# Varying a nanobody against an ArsR family regulator

Our target is an ArsR family transcriptional regulator from Betaproteobacteria.

Here is its sequence: MDSLGQVFEAVSNYFALLSEPVRLRILHSICREEKSVSQIVAETGATQTNVSRHLNTLYRAGALSRRKDGNFIYYGVRDSALTEICRTVCTHIAARTETQSEERSEMRRLAEEWEARPESREELR

And here is our starting nanobody, numbered sequentially: QLQLVESGGGLVQAGGSMRLSCAASRNINNYLMGWHRQAPGKQRELVAKIFFGSTDYADSVKGRFTISRDNTKNTVYLQMNSLKVEDTAVYYCAALSLISGEEYWGQGTQVTVSS

This is the structural model for those sequences.
Amino acid sequence: MDSLGQVFEAVSNYFALLSEPVRLRILHSICREEKSVSQIVAETGATQTNVSRHLNTLYRAGALSRRKDGNFIYYGVRDSALTEICRTVCTHIAARTETQSEERSEMRRLAEEWEARPESREELR
Amino acid sequence: QLQLVESGGGLVQAGGSMRLSCAASRNINNYLMGWHRQAPGKQRELVAKIFFGSTDYADSVKGRFTISRDNTKNTVYLQMNSLKVEDTAVYYCAALSLISGEEYWGQGTQVTVSS
Repeated sequence: MDSLGQVFEAVSNYFALLSEPVRLRILHSICREEKSVSQIVAETGATQTNVSRHLNTLYRAGALSRRKDGNFIYYGVRDSALTEICRTVCTHIAARTETQSEERSEMRRLAEEWEARPESREELR
Repeated sequence: QLQLVESGGGLVQAGGSMRLSCAASRNINNYLMGWHRQAPGKQRELVAKIFFGSTDYADSVKGRFTISRDNTKNTVYLQMNSLKVEDTAVYYCAALSLISGEEYWGQGTQVTVSS
């Protein structure tokens, strides 16, 4: 396999991480801060078994961080490029909508909610 | 369904080398591939994994074992050098689907390192 073919395979594998709606919901849930499995289940509306499977997939692929705190396991986004890609795609889809609709408004709101980096700098209070 | 068949195991002297192969029944491009092992009376442990051209190893095998893959042959390899008696185990090939999150396992191949 030539080096260009290897690059295309790597890119294909990277996009596979974003190929499932439940994973997109998970990434959205944790894009701003790490959360426990129970918090992610509550926010995504998926079953614990399904959430756990996708968290395991994303973690083993290097996309997520995992931290134990007592009896709880917290997941956060390690590879911020994934959330940046999601934001870009949501923005693009919203811009392509020909008519004003509730779906278009929700897509714009979702695009704004994808945040991979701290917003504020520390200030004295 | 993805089928995995390991080969290359057997008896080897301590300090020796051995190469394991894991043949997949179909394209492995969208799978995270890995090798695990289970020694008698112990839990199965991750030995090595390969994804995005990135590799990761258990501390006990770093510098001695190398995982590689050949997507044109749908095959993953584990090159094991400087083998120790502690490396004696059944070695399993595993594939985690990046699409479904389902995991597939081979039947395992015995590696025995004698002193």

Nothing here comes from a binding measurement; every structure and outcome is a prediction.

## Trial 1: N29T

We begin in the nanobody's CDR1 loop with N29T, where the asparagine only grazes target E9, S12 and N13. Predicted affinity declines from the starting design, which remains the running best. The model cannot place this variant reliably, so we have no contacts to explain why.

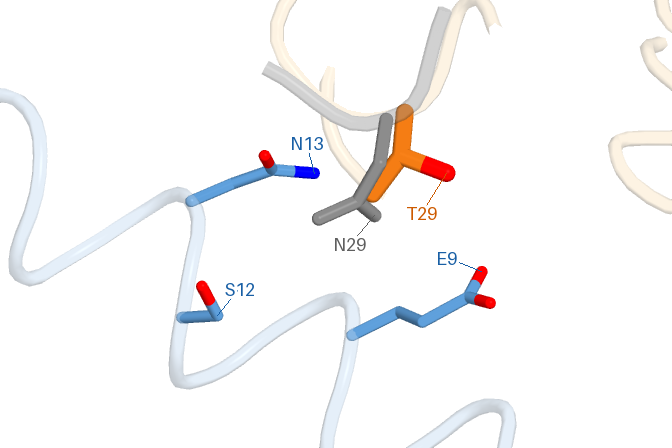
N29T beside target E9, S12 and N13, with the old side chain gray, the new one orange and target residues blue. These views use one predicted model apiece and draw its polar contacts as dashes; some don't hold up in repeat predictions, and the text doesn't count them.

## Trial 2: N30K and G101N

Next come N30K and, in CDR3, G101N. N30 brushes target S12, N13 and A16, while G101 lies lightly against target R23, R53 and T57. This variant is predicted to bind more tightly than the running best, and we carry both edits forward.

K30 hydrogen-bonds to target S12, makes a backbone hydrogen bond with N13, and rests against N13 and A16. N101 hydrogen-bonds to target R23, H54 and T57 and packs against R53 and H54. Engaging both patches probably outweighs the loss of binder I99's backbone bond to target R23.

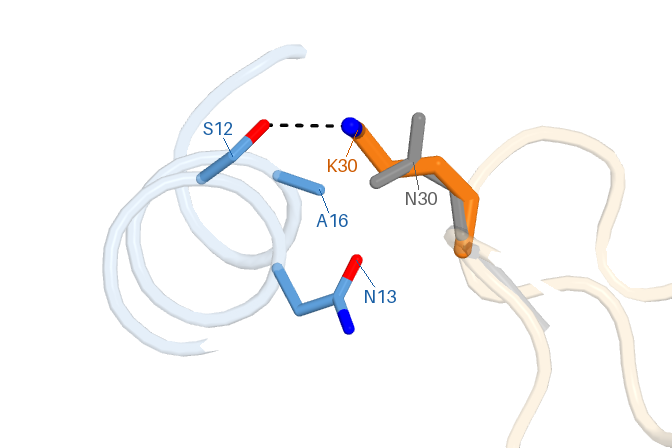
N30K with target S12, N13 and A16.

## Trial 3: F52Y and L98N

Now take F52Y, in CDR2, with L98N. F52 lies against target E9, A10 and N13; L98 touches target N13 and makes a backbone hydrogen bond with R23. The modelled interface is plausibly far less stable, and no dependable pose emerges. Both edits add polarity, which may be costly to bury, but we cannot separate their effects.

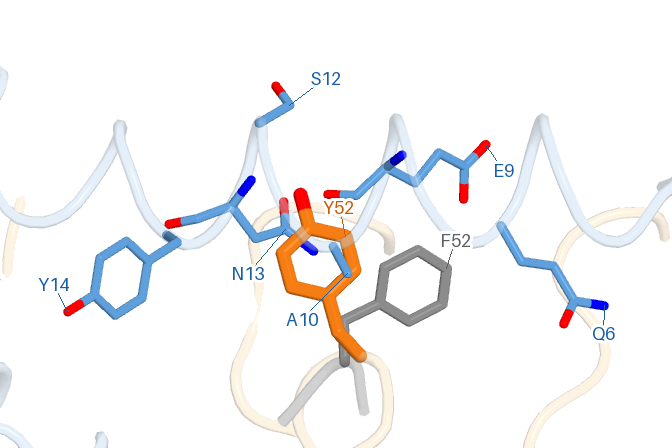
F52Y laid onto the earlier pose, near target E9, A10, N13 and Y14.

## Trial 4: N29H and L96A

Here we pair N29H with L96A. In the running best, N29 hydrogen-bonds to target N13, and L96 leans on target T57 and R60. Checked computationally, the pair looks like a major downgrade. Its placement is uncertain, though alanine may be too short to replace leucine's packing.

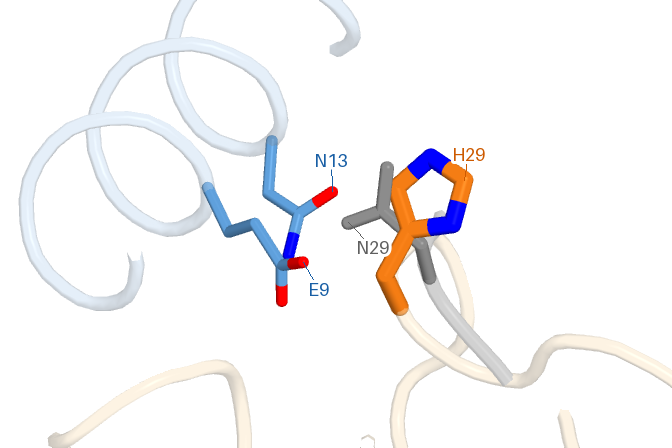
N29H laid onto the earlier pose, near target E9 and N13.

## Trial 5: K30N

K30N restores the original asparagine, replacing the lysine that engages target S12, N13 and A16. The model estimates that this diminishes binding. N30 keeps only the backbone hydrogen bond with target N13. Because this edit stands alone, we learn that lysine contributes in its own right, probably through its longer reach.

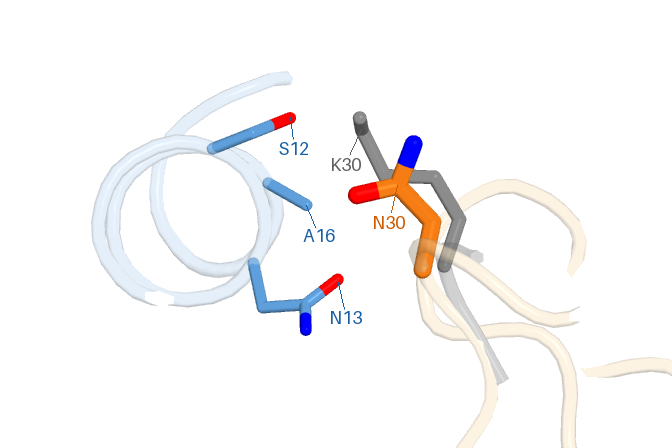
K30N with target S12, N13 and A16.

## Trial 6: F51V

Back in CDR2, F51V removes a ring that rests on target N13, L17 and A61. The variant is predicted to bind much more strongly than the running best, so we keep the edit.

V51 hardly reaches target A61, but watch its neighbor. Binder F52 gains contact with A61 and now also sits against target N13, Y14 and L17. A smaller residue at 51 seemingly lets that ring settle onto the target's helices.

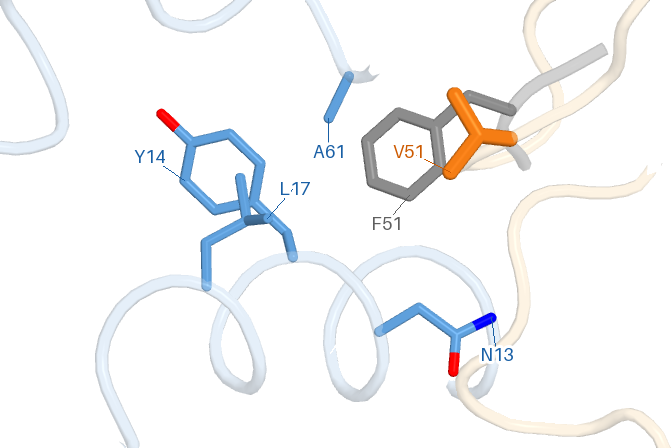
F51V with target N13, Y14, L17 and A61.

## Trial 7: G53F and L98K

Consider G53F with L98K. Binder G53 just skims target A10, while L98 meets target N13 and R23. Predicted affinity falls steeply from the running best, with no trustworthy pose. The new ring might crowd the turn, or the lysine might bury a charge.

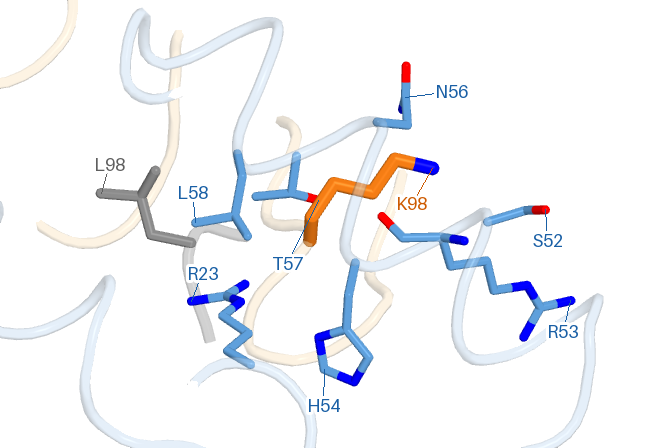
L98K laid onto the earlier pose, near target R23, R53, H54 and T57.

## Trial 8: V51I and F52L

V51I and F52L change two neighbors together. V51 grazes target A61, and F52 spans target N13, Y14, L17 and A61. This variant is expected to bind less tightly than the running best. I51 finds no lasting contact, and L52 holds only target N13 and Y14. Leucine probably cannot cover the hydrophobic surface that the ring does.

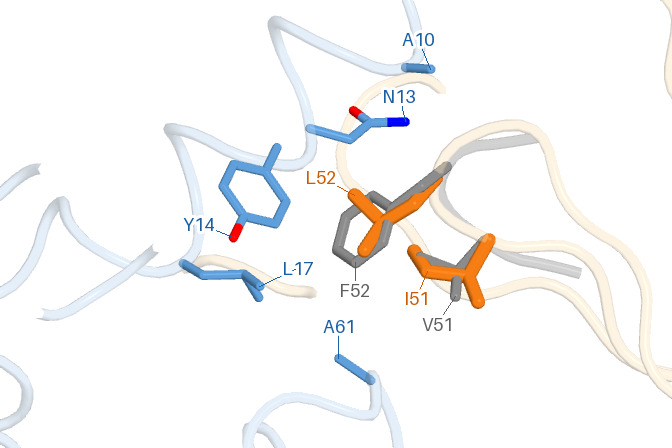
V51I and F52L with target N13, Y14, L17 and A61.

## Trial 9: N29S and I99F

We turn to N29S and I99F. N29 hydrogen-bonds to target N13, and I99 sits on target A16. In the model, the resulting interface is plausibly much less stable.

S29 touches and hydrogen-bonds to target E9 and makes a backbone bond with N13, while F99 still meets target A16. But binder K30 loses its packing on N13 and A16 and its backbone bond. That disturbance may cost more than the new contacts repay.

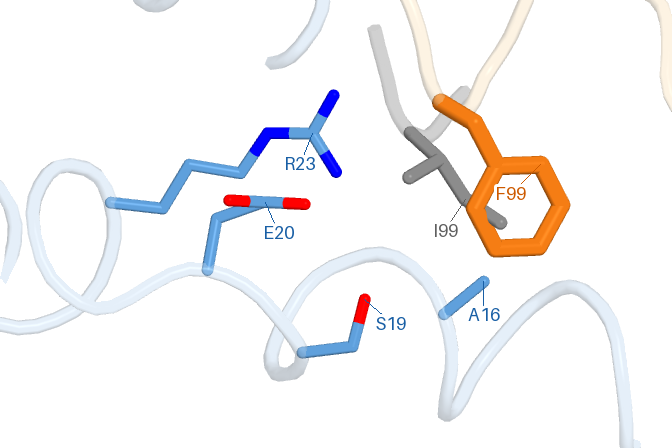
I99F with target A16, S19, E20 and R23.

## Trial 10: L96G and I99P

L96G and I99P both fall in CDR3, where L96 contacts target T57 and R60 and I99 contacts target A16. The computation points to a severe downgrade and offers no reliable pose. Glycine removes a side chain and proline restricts the backbone, so either could reshape the loop.

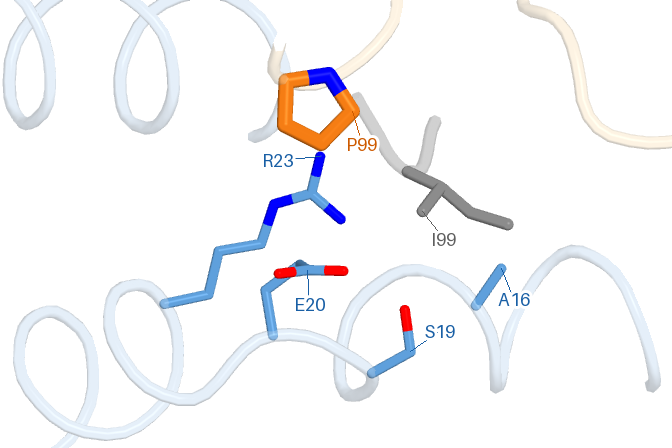
I99P laid onto the earlier pose, near target A16, S19, E20 and R23.

## Trial 11: L32F and N101Q

L32F and N101Q each enlarge a side chain. L32 rests on target R60 and A61, and N101 hydrogen-bonds to target R23, H54 and T57. The model estimates greatly diminished binding.

F32 keeps only target A61. Q101 still lies against target R53 and H54, but the hydrogen bonds vanish, perhaps because its extra carbon misplaces the amide. Binder K30 also loses its packing, so several causes are possible.

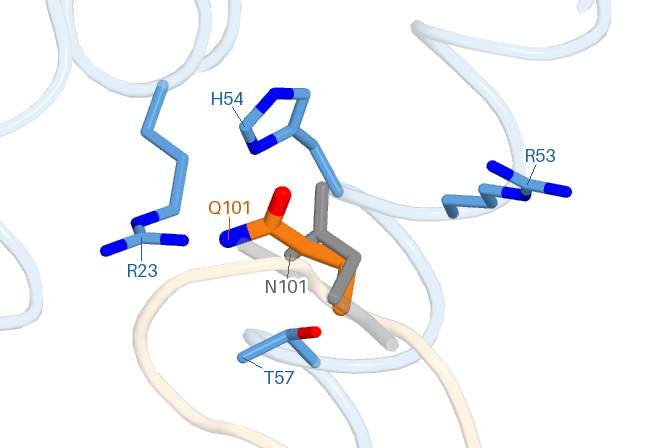
N101Q with target R23, R53, H54 and T57.

## Trial 12: K49R and S97F

Now we try K49R with S97F. K49 hydrogen-bonds to the backbone of target R60, and S97 brushes target T57. The variant is predicted to bind far less strongly than the running best.

R49 keeps that bond, adds another to target Y59's backbone and touches L124, but it approaches the target's positive R78. F97 finds no steady partner, and binder K30 loses contacts. Charge repulsion, or a loop displaced by the ring, could be responsible.

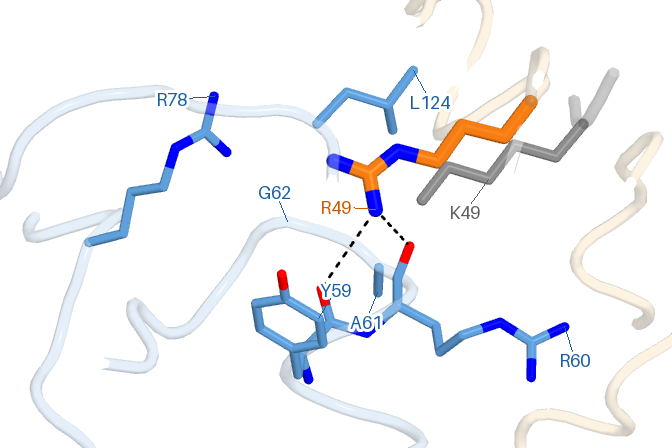
K49R with target Y59, R60, R78 and L124.

## Trial 13: L96Q

L96Q puts an amide where leucine presses against target T57 and R60. The computed interface is plausibly far less stable. Yet Q96 still packs against both residues and even hydrogen-bonds to them, so the contacts alone don't explain this. Perhaps those bonds fail to repay the cost of stripping water from the amide.

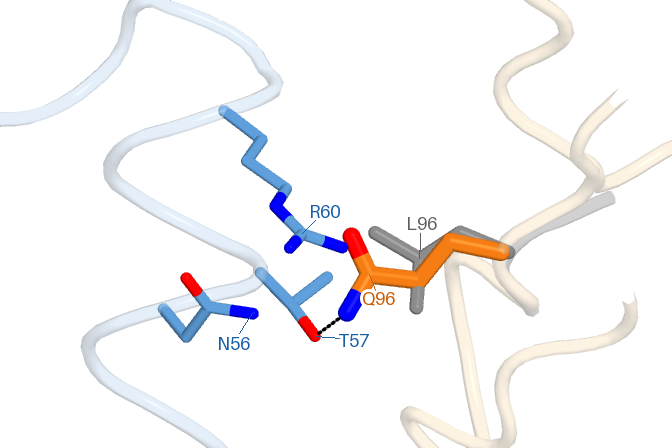
L96Q with target N56, T57 and R60.

## Trial 14: L32K and F52I

Next are L32K and F52I. L32 touches target R60 and A61, while F52 covers target N13, Y14, L17 and A61. In silico, this looks like a large downgrade, and the pose is unresolved. Lysine may be repelled by target R60, and isoleucine lacks the ring's breadth.

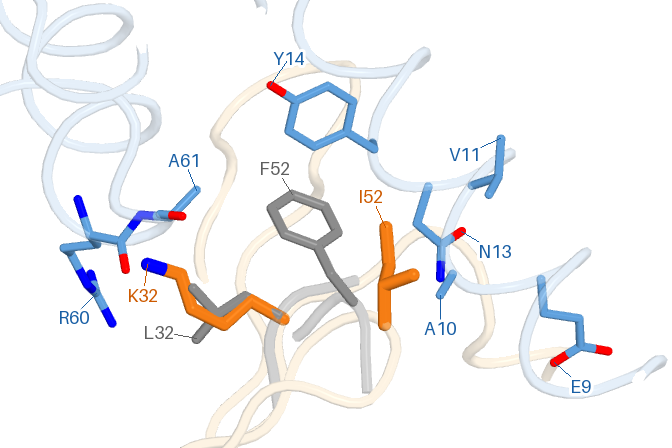
L32K and F52I laid onto the earlier pose, near target N13, Y14, R60 and A61.

## Trial 15: L98H

L98H changes only the leucine that meets target N13 and R23. By the model's estimate, binding drops sharply. H98 preserves those contacts and adds a hydrogen bond to N13, but binder K30 loses its hold on target S12 and N13. Histidine may compete with K30 around the same target residue.

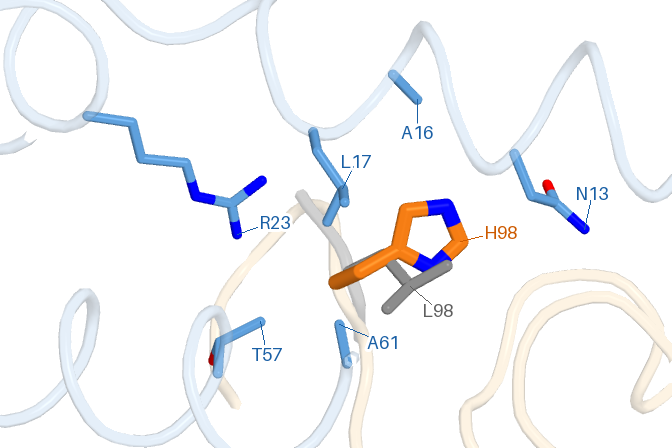
L98H with target N13, A16, L17 and R23.

## Trial 16: L98D

L98D gives that same position, beside target N13 and R23, a negative charge. This variant is expected to bind far more weakly than the running best, and it cannot be placed confidently. Despite the nearby arginine, the site seems to prefer a nonpolar side chain, which also fits the asparagine, lysine and histidine variants.

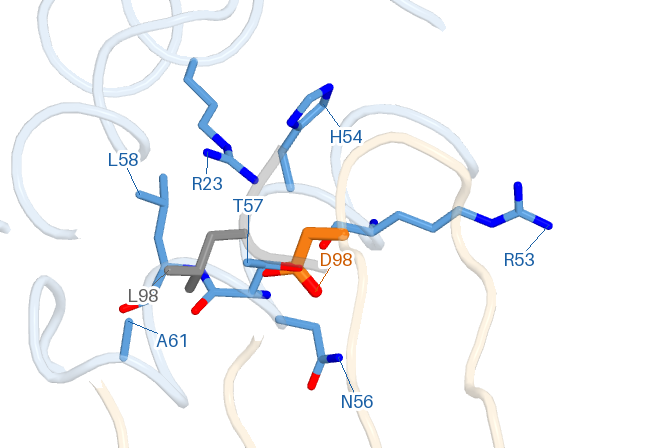
L98D laid onto the earlier pose, near target R23, R53, H54 and T57.

## Trial 17: N29V and N101G

N29V and N101G remove two amides, one bonded to target N13 and the other to target R23, H54 and T57. Predicted affinity shows a large decline from the running best.

V29 makes only a backbone bond with target N13, and G101 scarcely touches the target. Binder I99 regains its backbone bond with target R23, while binder K30 slips from target N13. The lost side-chain hydrogen bonds are a likely cause.

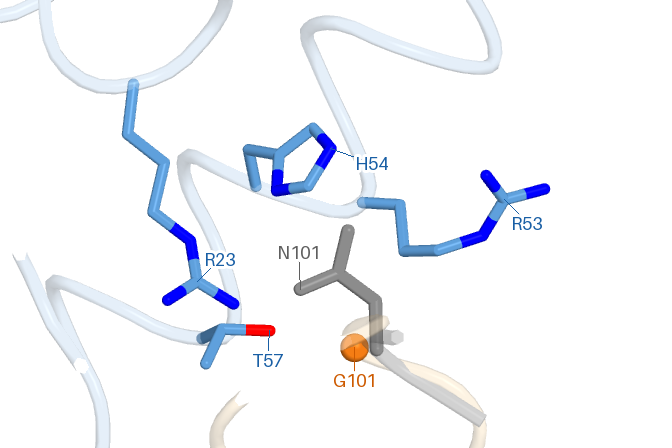
N101G with target R23, R53, H54 and T57.

## What this target wants

Our best design comes from trial 6. It carries N30K, F51V and G101N, and is predicted to bind far better than the start, with a confidently modelled interface.

Here is its sequence: QLQLVESGGGLVQAGGSMRLSCAASRNINKYLMGWHRQAPGKQRELVAKIVFGSTDYADSVKGRFTISRDNTKNTVYLQMNSLKVEDTAVYYCAALSLISNEEYWGQGTQVTVSS

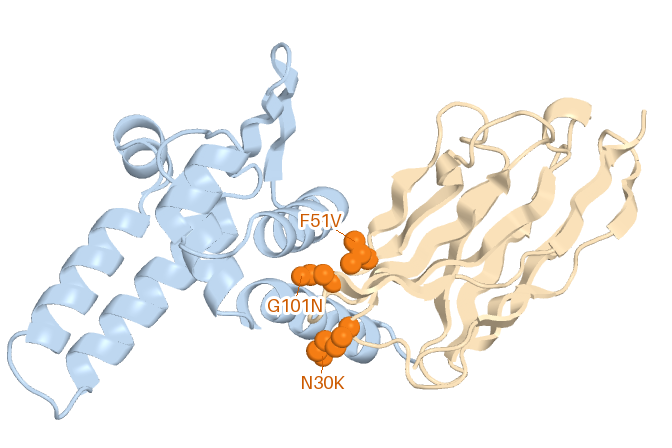
The final complex, with the target pale blue, the binder pale orange and side chains that differ from the start as orange spheres.

So what do the predictions favor? Along the target helix bearing N13, they favor the binder's long K30, the amide of N29, and nonpolar L98 and I99. Against target Y14, L17 and A61, they favor the ring of F52 with a small V51 beside it. Around target R60, the favored design packs L32 and L96, while K49 supplies a hydrogen bond and E103, never varied, a salt bridge. The short amide of binder N101 appears to suit target R23, H54 and T57.

The evidence is cleanest at binder positions 29, 30, 51, 96 and 98, each edited alone. The predictions disfavor polar replacements for L96 and L98, even those that add hydrogen bonds, and edits that dislodge K30. More tentatively, they disfavor bringing positive charge closer to the target's arginines.